A glutamate on an exposed helix marks the site considered here, on a target annotated as a cation transporter. Two prolines sit at the start of the helix, and a strand runs nearby. The binder is an antibody Fv. All structures and binding effects below are model predictions, not experimental findings.

Target sequence: MQNQYRLGVSKVNLVTRKLKLRLIEPPTLQQAVEEIDQLYGLNSVAFDDNKKMLRLAYDASRIGIEDVEAILTKQGMTIDQGWWNRAKEEHYRFVDQNIKDNAAKEPWSCH

Starting design: VH: QVQLVQSGAEVKKPGASVKVSCKASGYGGRIASAHWVRQAPGQGLEWIGKIYALLNKIHFNQKFEDRATLTVDRSTSTVYMELSSLRSEDTAVYYCAKGKGLIMAYWGQGTTVTVSS VL: DIQMTQSPSSLSASVGDRVTITCRTSGNINNYLAWYQQKPGKAPKLLIYNANKLADAVPSRFSGSGSGTDYTLTISSLQPEDFATYYCQHYSYYTDTFGGGTKVEIK

Numbering is sequential along each chain, not by an antibody scheme. At the start, the glutamate, target Glu34, hydrogen-bonds to heavy-chain Ser33 and the backbone of heavy-chain Gly101. In CDR-H2, heavy-chain Tyr52, Leu54 and Leu55 lie against the helix, while light-chain Tyr93 in CDR-L3 covers target Pro26 and Pro27.

I'd call heavy-chain p.Ser33Lys/p.Tyr52Glu a predicted loser for binding, by a wide margin. The mutant cannot be placed reliably on the target, so its contacts are unknown. Lysine might seem to suit target Glu34, but it is much longer than the CDR-H1 serine it replaces, and glutamate lacks the ring that rests on target Gln30. Either could be responsible.

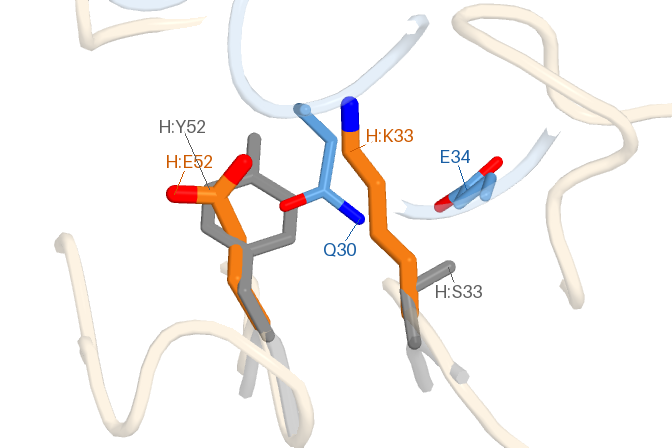
Heavy-chain p.Ser33Lys/p.Tyr52Glu beside target Gln30 and Glu34, with old side chains in gray, new ones in orange and target residues in blue. In every panel, a dashed line is a polar contact in that particular model; the text follows the consensus of the predictions, so the two can differ.

Relative to the starting design, heavy-chain p.Arg30Trp/p.Ala32His/p.Lys100Arg seems to strongly disfavor the modelled complex. No dependable arrangement emerges. In CDR-H1, the original arginine lies against target Arg6 and the alanine against target Glu34, so the two new rings may crowd the site. The CDR-H3 mutation keeps its charge at a marginal contact.

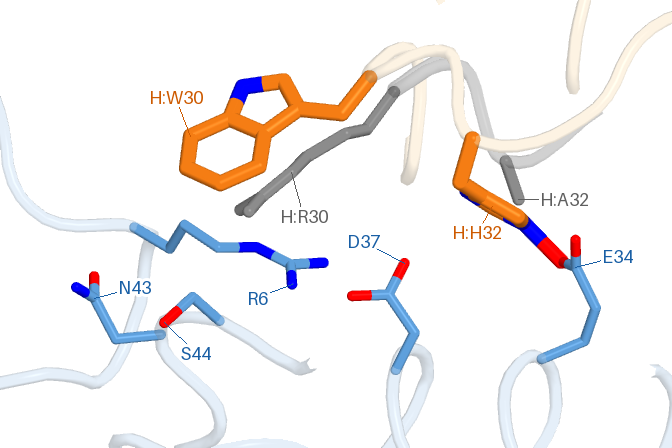
Heavy-chain p.Arg30Trp/p.Ala32His with target Arg6, Glu34 and Asp37.

It seems that heavy-chain p.Arg30Leu/p.Leu54Lys with light-chain p.Tyr93His is highly unfavorable to predicted binding. The binder's position becomes uncertain. Heavy-chain Leu54 normally nestles against target Val33, Asp37 and Val45, its backbone hydrogen-bonded to that of target Phe47. A charge may suit this partly greasy spot poorly, though the side chains facing target Arg6 and the prolines change too.

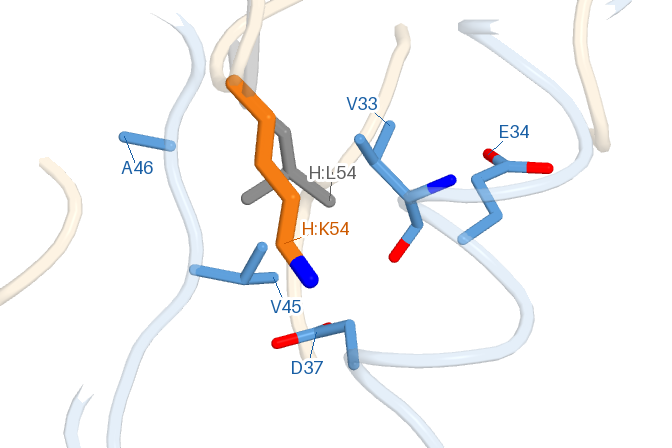
Heavy-chain p.Leu54Lys, laid onto the earlier design's pose, with target Val33, Asp37 and Val45.

Computed for heavy-chain p.Ala32Ser/p.Lys100Arg with light-chain p.Tyr94Thr: tighter binding. The serine keeps alanine's packing against target Glu34 and adds a hydrogen bond, a plausible gain for very little bulk. The arginine only grazes that glutamate, as the lysine does, and the threonine gives up a faint contact with target Pro26. No single mutation is isolated, and all three carry forward.

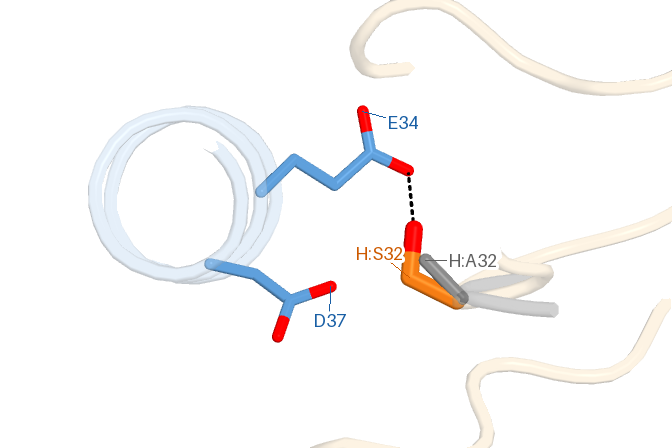
Heavy-chain p.Ala32Ser with target Glu34 and Asp37.

The heavy-chain p.Tyr52Asn/p.Leu55Pro/p.Gly99Arg/p.Leu102Ser mutant is compared with the best design so far, and its predicted binding is judged far worse. It yields no trustworthy complex. Heavy-chain Leu55 ordinarily contacts target Leu29, Gln30, Val33 and Phe47. Replacing it and the nearby tyrosine probably strips packing from the helix, while the proline and the loss of a CDR-H3 glycine could distort the loops.

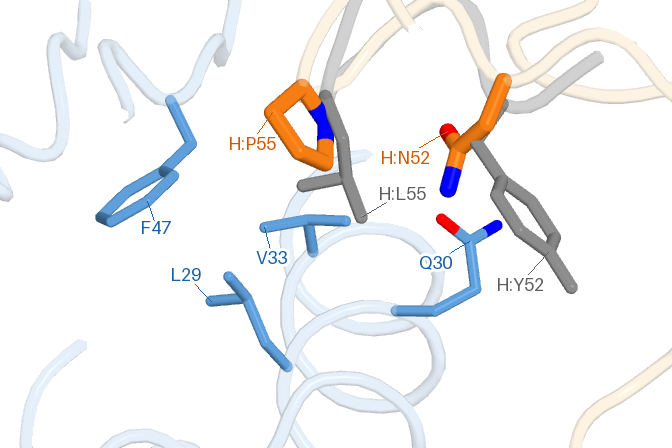
Heavy-chain p.Tyr52Asn/p.Leu55Pro, superposed on the earlier pose, with target Leu29, Gln30, Val33 and Phe47.

Applied to this binder, heavy-chain p.Ser33Ala/p.Tyr52Ala/p.Leu55Val with light-chain p.Tyr93Phe is predicted to be severely detrimental to binding. How the partners would meet is unresolved. Every mutation trims a side chain: two remove hydroxyls, and the CDR-H2 pair shortens residues that lie on target Gln30 and its neighbors. Alanine and valine may simply not reach the helix.

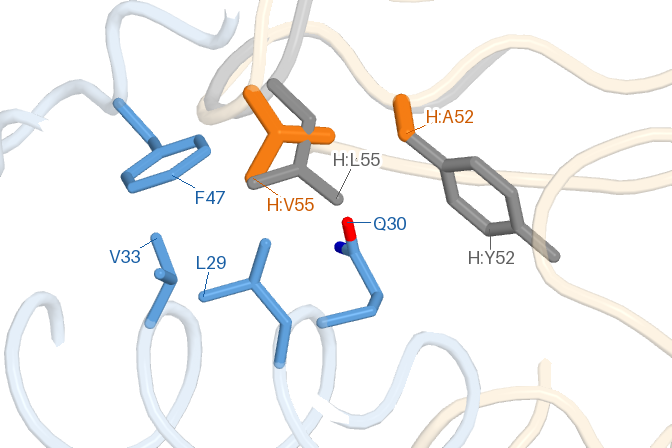
Heavy-chain p.Tyr52Ala/p.Leu55Val with target Leu29, Gln30, Val33 and Phe47.

I'd call heavy-chain p.Arg30Glu/p.Leu54Phe/p.Leu55Ile/p.Leu102Ile a big loser for computed binding. No convincing fit is found. Glutamate could complement target Arg6, but it forfeits the salt bridge that heavy-chain Arg30 now makes with target Asp37. The three leucine replacements stay hydrophobic, so any harm from them probably comes from size or branching.

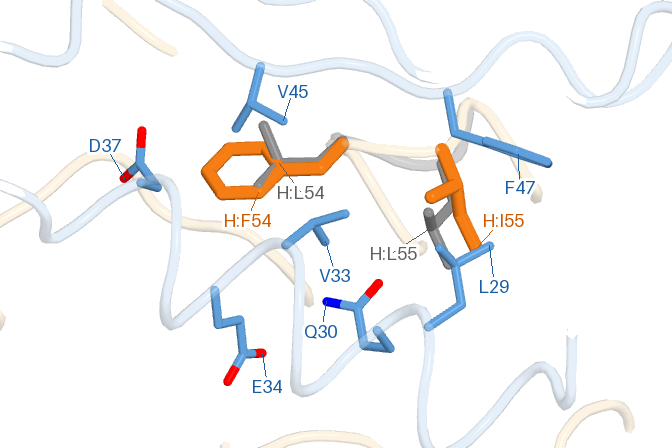
Heavy-chain p.Leu54Phe/p.Leu55Ile with target Leu29, Val33, Asp37 and Phe47.

Relative to the best design so far, heavy-chain p.Gly28Thr/p.Ser32Lys/p.Gly99Met is expected to disfavor complex formation sharply. The mutant has no well-defined position on the target. A long lysine displaces the serine bonded to target Glu34, and two glycines that skim target Gln38 and Glu34 acquire side chains. Crowding or altered loop shape could explain it.

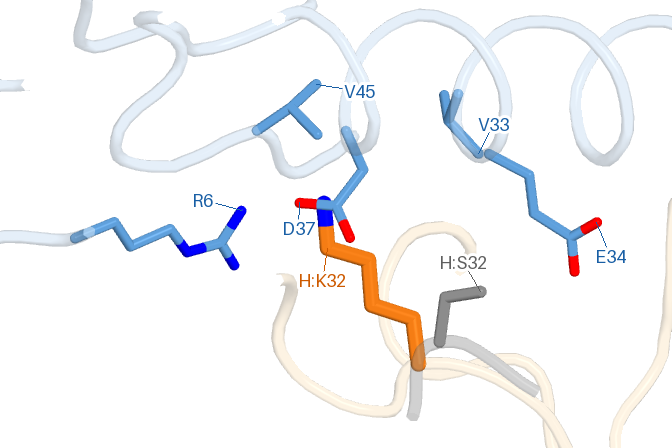
Heavy-chain p.Ser32Lys, overlaid on the earlier pose, with target Val33, Glu34 and Asp37.

It seems that heavy-chain p.Leu102Phe with light-chain p.Thr94Tyr, placed in the best design so far, is unfavorable to modelled binding. In CDR-H3, the phenylalanine settles against target Pro27, which the leucine hardly reaches, and the restored tyrosine brushes target Pro26. These contacts do not explain the loss.

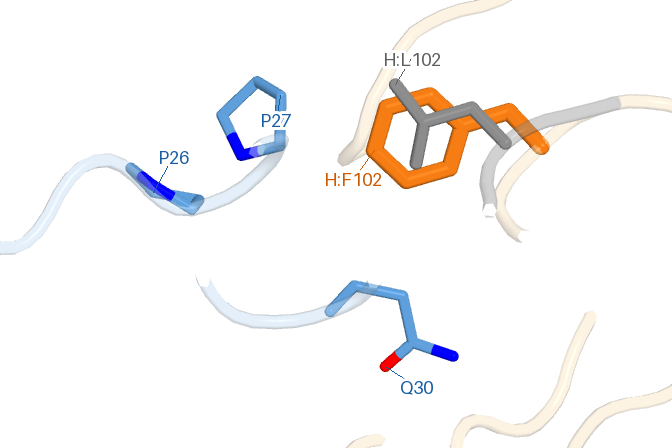
Heavy-chain p.Leu102Phe with target Pro26, Pro27 and Gln30.

Computed for heavy-chain p.Ala53Val/p.Lys57Ser/p.Gly101Ser: weaker binding. Heavy-chain Ser101 keeps the backbone bond to target Glu34 and adds a hydrogen bond to target Gln31, while the valine makes no lasting contact. However, the salt bridge from heavy-chain Lys57 to target Asp49 disappears, and light-chain Tyr93 leaves both prolines. Those losses apparently outweigh the gains, which include new heavy-chain packing on target Pro26 and Gln31.

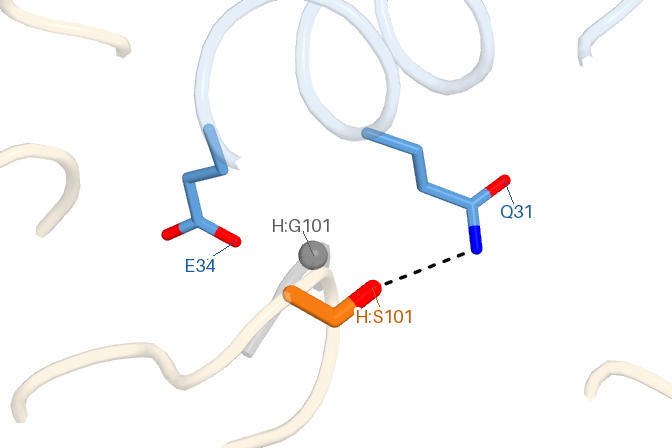
Heavy-chain p.Gly101Ser with target Gln31 and Glu34.

Set against the best design so far, the heavy-chain p.Ser32Ala/p.Arg100Lys/p.Gly101Ser mutant is judged about equivalent in predicted binding. The alanine loses a hydrogen bond to target Glu34, while the new serine bonds to and rests against target Gln31. The effects may cancel, and the mutations are not kept.

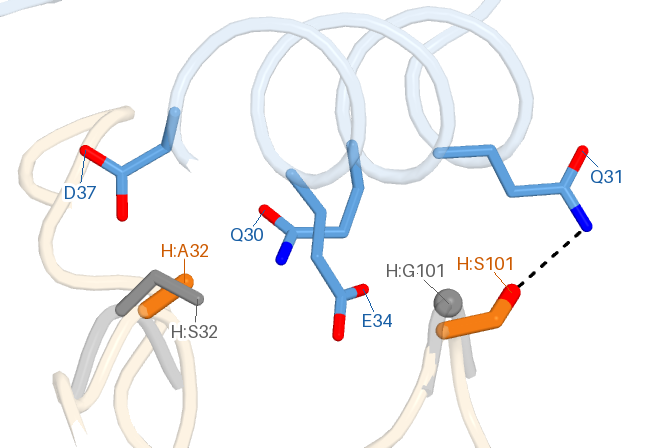
Heavy-chain p.Ser32Ala/p.Gly101Ser with target Gln30, Gln31, Glu34 and Asp37.

Applied to this binder, heavy-chain p.Leu54Phe with light-chain p.Tyr93Arg is predicted to be very detrimental to binding. The complex cannot be modelled with confidence. Phenylalanine may be too broad to fit beside target Val33 while preserving the backbone bond to target Phe47, and arginine removes an aromatic face from the prolines. Their shares cannot be separated.

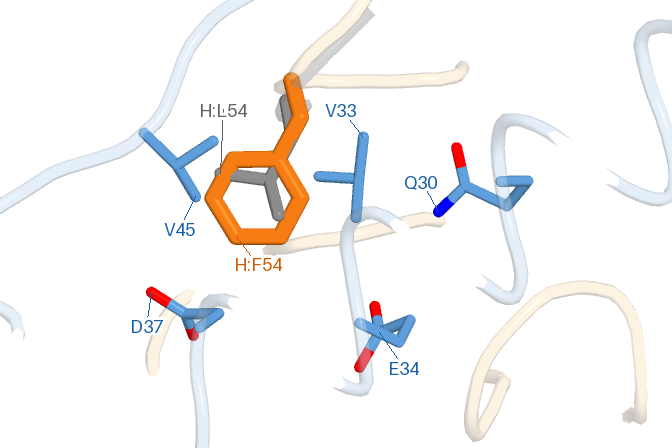
Heavy-chain p.Leu54Phe with target Val33, Asp37 and Val45.

I'd call heavy-chain p.Arg100Lys/p.Leu102Phe with light-chain p.Ser92Asp/p.Thr94Tyr a predicted winner for binding. The phenylalanine now spreads across target Pro27, Gln30 and Gln31, and light-chain Tyr93 also reaches target Gln30. The same phenylalanine and restored tyrosine fare worse as a pair, so the lysine, the aspartate or both may help the ring seat. That would likely be indirect, since the lysine scarcely meets target Glu34 and the aspartate has no steady target partner. All four mutations carry forward.

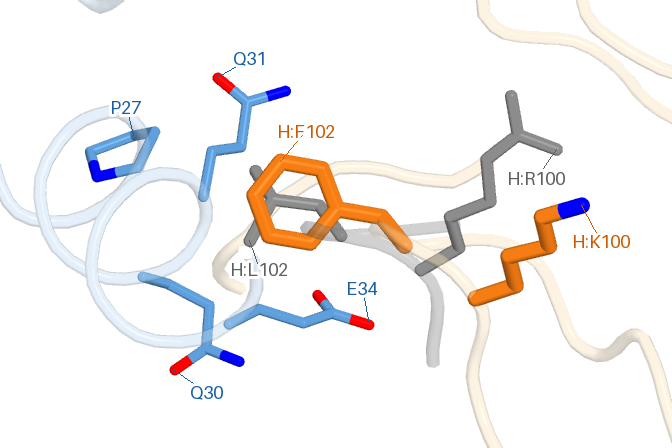
Heavy-chain p.Arg100Lys/p.Leu102Phe with target Pro27, Gln30, Gln31 and Glu34.

Relative to the best design so far, heavy-chain p.Ser32Tyr with light-chain p.Tyr93Trp/p.Tyr94Arg seems to greatly disfavor the computed complex. The new tyrosine lies against target Glu34 and Asp37, hydrogen-bonding to the latter and making a backbone hydrogen bond with target Gln30. Yet heavy-chain Arg30 loses its packing on target Arg6, and heavy-chain Phe102 leaves target Gln31. The tryptophan holds the prolines but not target Gln30, and the new arginine finds no target partner. Added bulk may buy local contacts at the expense of overall fit.

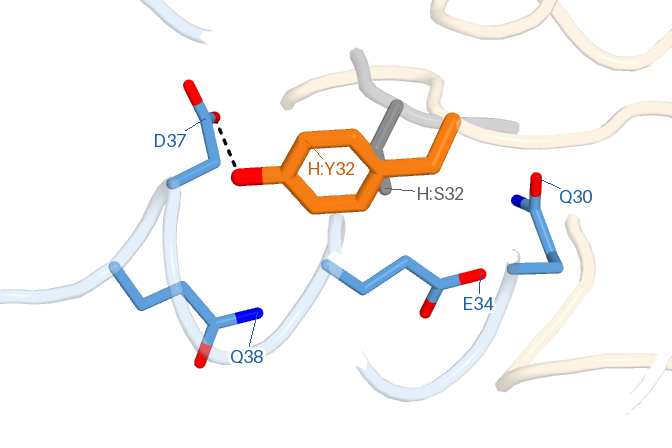
Heavy-chain p.Ser32Tyr with target Gln30, Glu34 and Asp37.

It seems that heavy-chain p.Ser33Tyr/p.Leu54Ser/p.Gly101Asn with light-chain p.Tyr93Val is deeply unfavorable to predicted binding. No clear binding mode remains. Two small residues near target Gln30 and Glu34 grow, while those covering target Val33 and the prolines shrink, plausibly leaving clashes in one place and gaps in another.

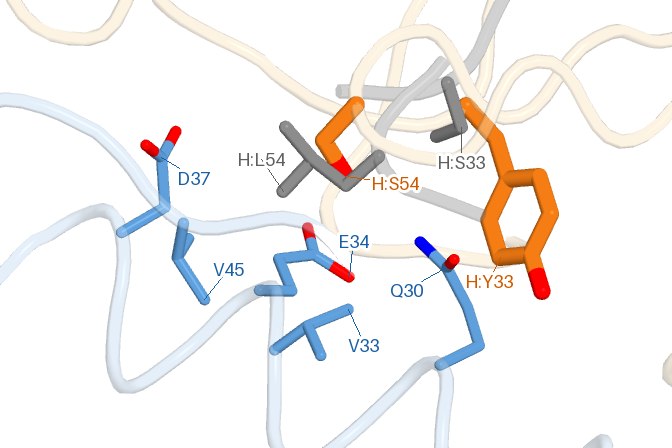
Heavy-chain p.Ser33Tyr/p.Leu54Ser, laid onto the earlier pose, with target Gln30, Val33, Glu34 and Asp37.

Computed for heavy-chain p.Leu54Pro/p.Lys57Arg/p.Phe102Tyr with light-chain p.Tyr94His: much weaker binding. The geometry is too uncertain to assign contacts. Proline is a natural suspect, because it constrains the backbone and lacks an amide hydrogen just where CDR-H2 pairs with target Phe47. The milder swaps facing target Asp49 and the prolines could also contribute.

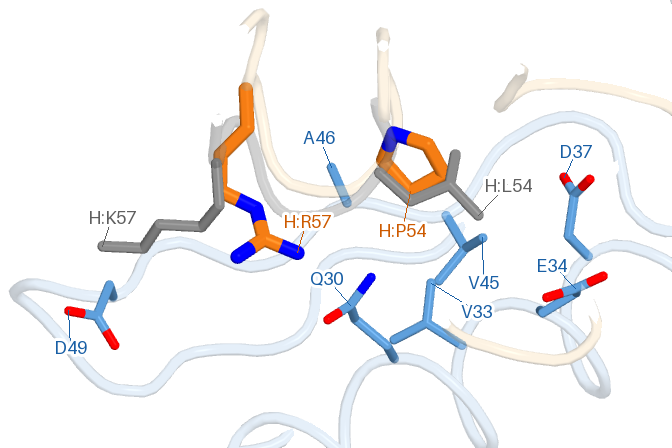
Heavy-chain p.Leu54Pro/p.Lys57Arg with target Val33, Asp37, Val45 and Asp49.

The heavy-chain p.Tyr52Arg/p.Gly99Thr mutant is weighed against the best design so far, and its modelled binding is judged far worse. It settles into no reliable orientation. A flexible, charged arginine is probably a poor substitute for the flat ring on target Gln30, and a branched threonine may not fit where glycine passes target Glu34.

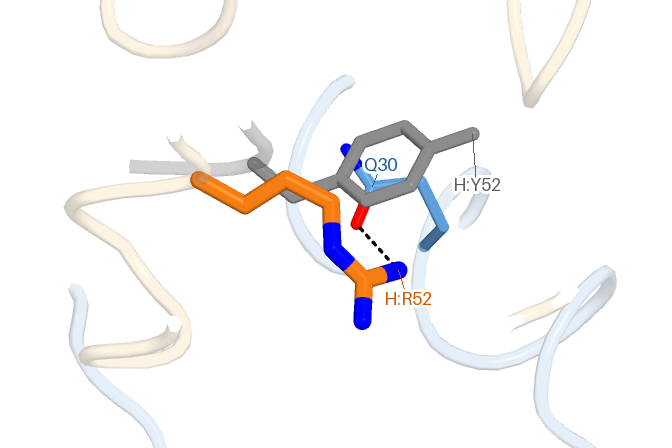
Heavy-chain p.Tyr52Arg with target Gln30.

Applied to this binder, heavy-chain p.Arg30Leu with light-chain p.Tyr32Glu is predicted to be beneficial for binding. Leucine still lies against target Arg6, without bringing two positive charges together. The old arginine's salt bridge and hydrogen bond to target Asp37 go, but heavy-chain Arg74 in the framework takes up a salt bridge there. Reduced repulsion is a plausible cause, although the CDR-L1 mutation, with no steady target contact before or after, may help indirectly. Both are kept, and the earlier loss involving this leucine likely reflects its companion mutations.

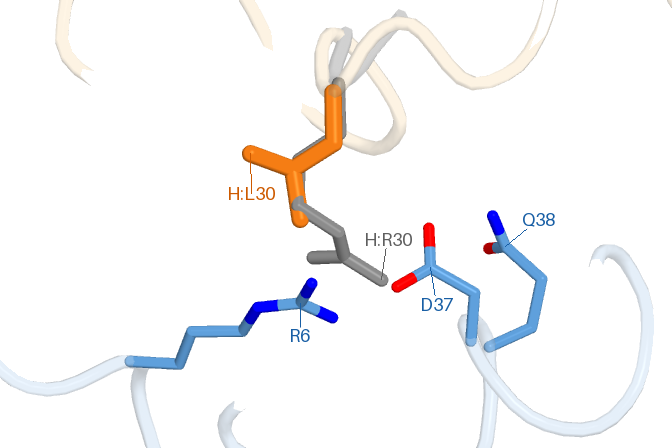
Heavy-chain p.Arg30Leu with target Arg6, Asp37 and Gln38.

This mutant is the best design overall, with a confidently modelled interface and far better predicted binding than the start. Its net mutations are heavy-chain p.Arg30Leu/p.Ala32Ser/p.Leu102Phe and light-chain p.Tyr32Glu/p.Ser92Asp.

Final design: VH: QVQLVQSGAEVKKPGASVKVSCKASGYGGLISSAHWVRQAPGQGLEWIGKIYALLNKIHFNQKFEDRATLTVDRSTSTVYMELSSLRSEDTAVYYCAKGKGFIMAYWGQGTTVTVSS VL: DIQMTQSPSSLSASVGDRVTITCRTSGNINNELAWYQQKPGKAPKLLIYNANKLADAVPSRFSGSGSGTDYTLTISSLQPEDFATYYCQHYDYYTDTFGGGTKVEIK

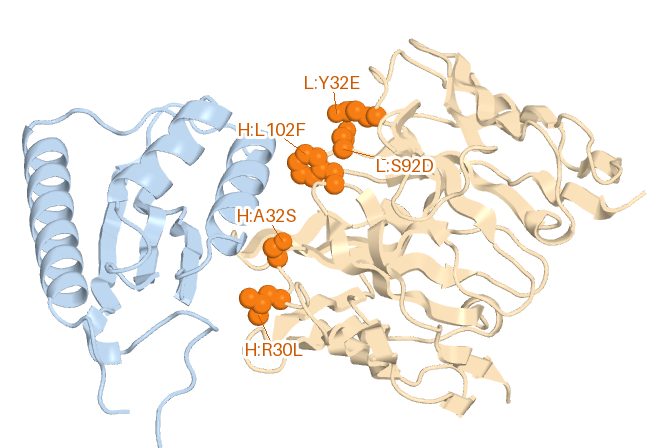
The whole final complex, with the target in pale blue, the binder in pale orange and side chains that differ from the start as orange spheres.

The predictions favor a binder that covers the target's helix with rings and leucines and secures it with polar bonds. CDR-H2 supplies heavy-chain Tyr52 on target Gln30, heavy-chain Leu54 and Leu55 around target Val33, a backbone bond to target Phe47, and the positive charge of heavy-chain Lys57 at target Asp49. The proline end suits light-chain Tyr93 and, with suitable neighbors, heavy-chain Phe102. Near target Glu34, small residues are preferred: serine or alanine at heavy-chain 32, serine at 33, glycine at 99, and glycine or serine at 101, whose backbone bonds to the glutamate. Beside target Arg6, the favored design has an uncharged leucine at heavy-chain 30.

The predictions argue against bulk around target Glu34, against reshaping the CDR-H2 tyrosine and leucines, and against giving up light-chain Tyr93 or the salt bridge to target Asp49. Because every mutant combines several mutations, these are recurring patterns rather than proven effects of single residues.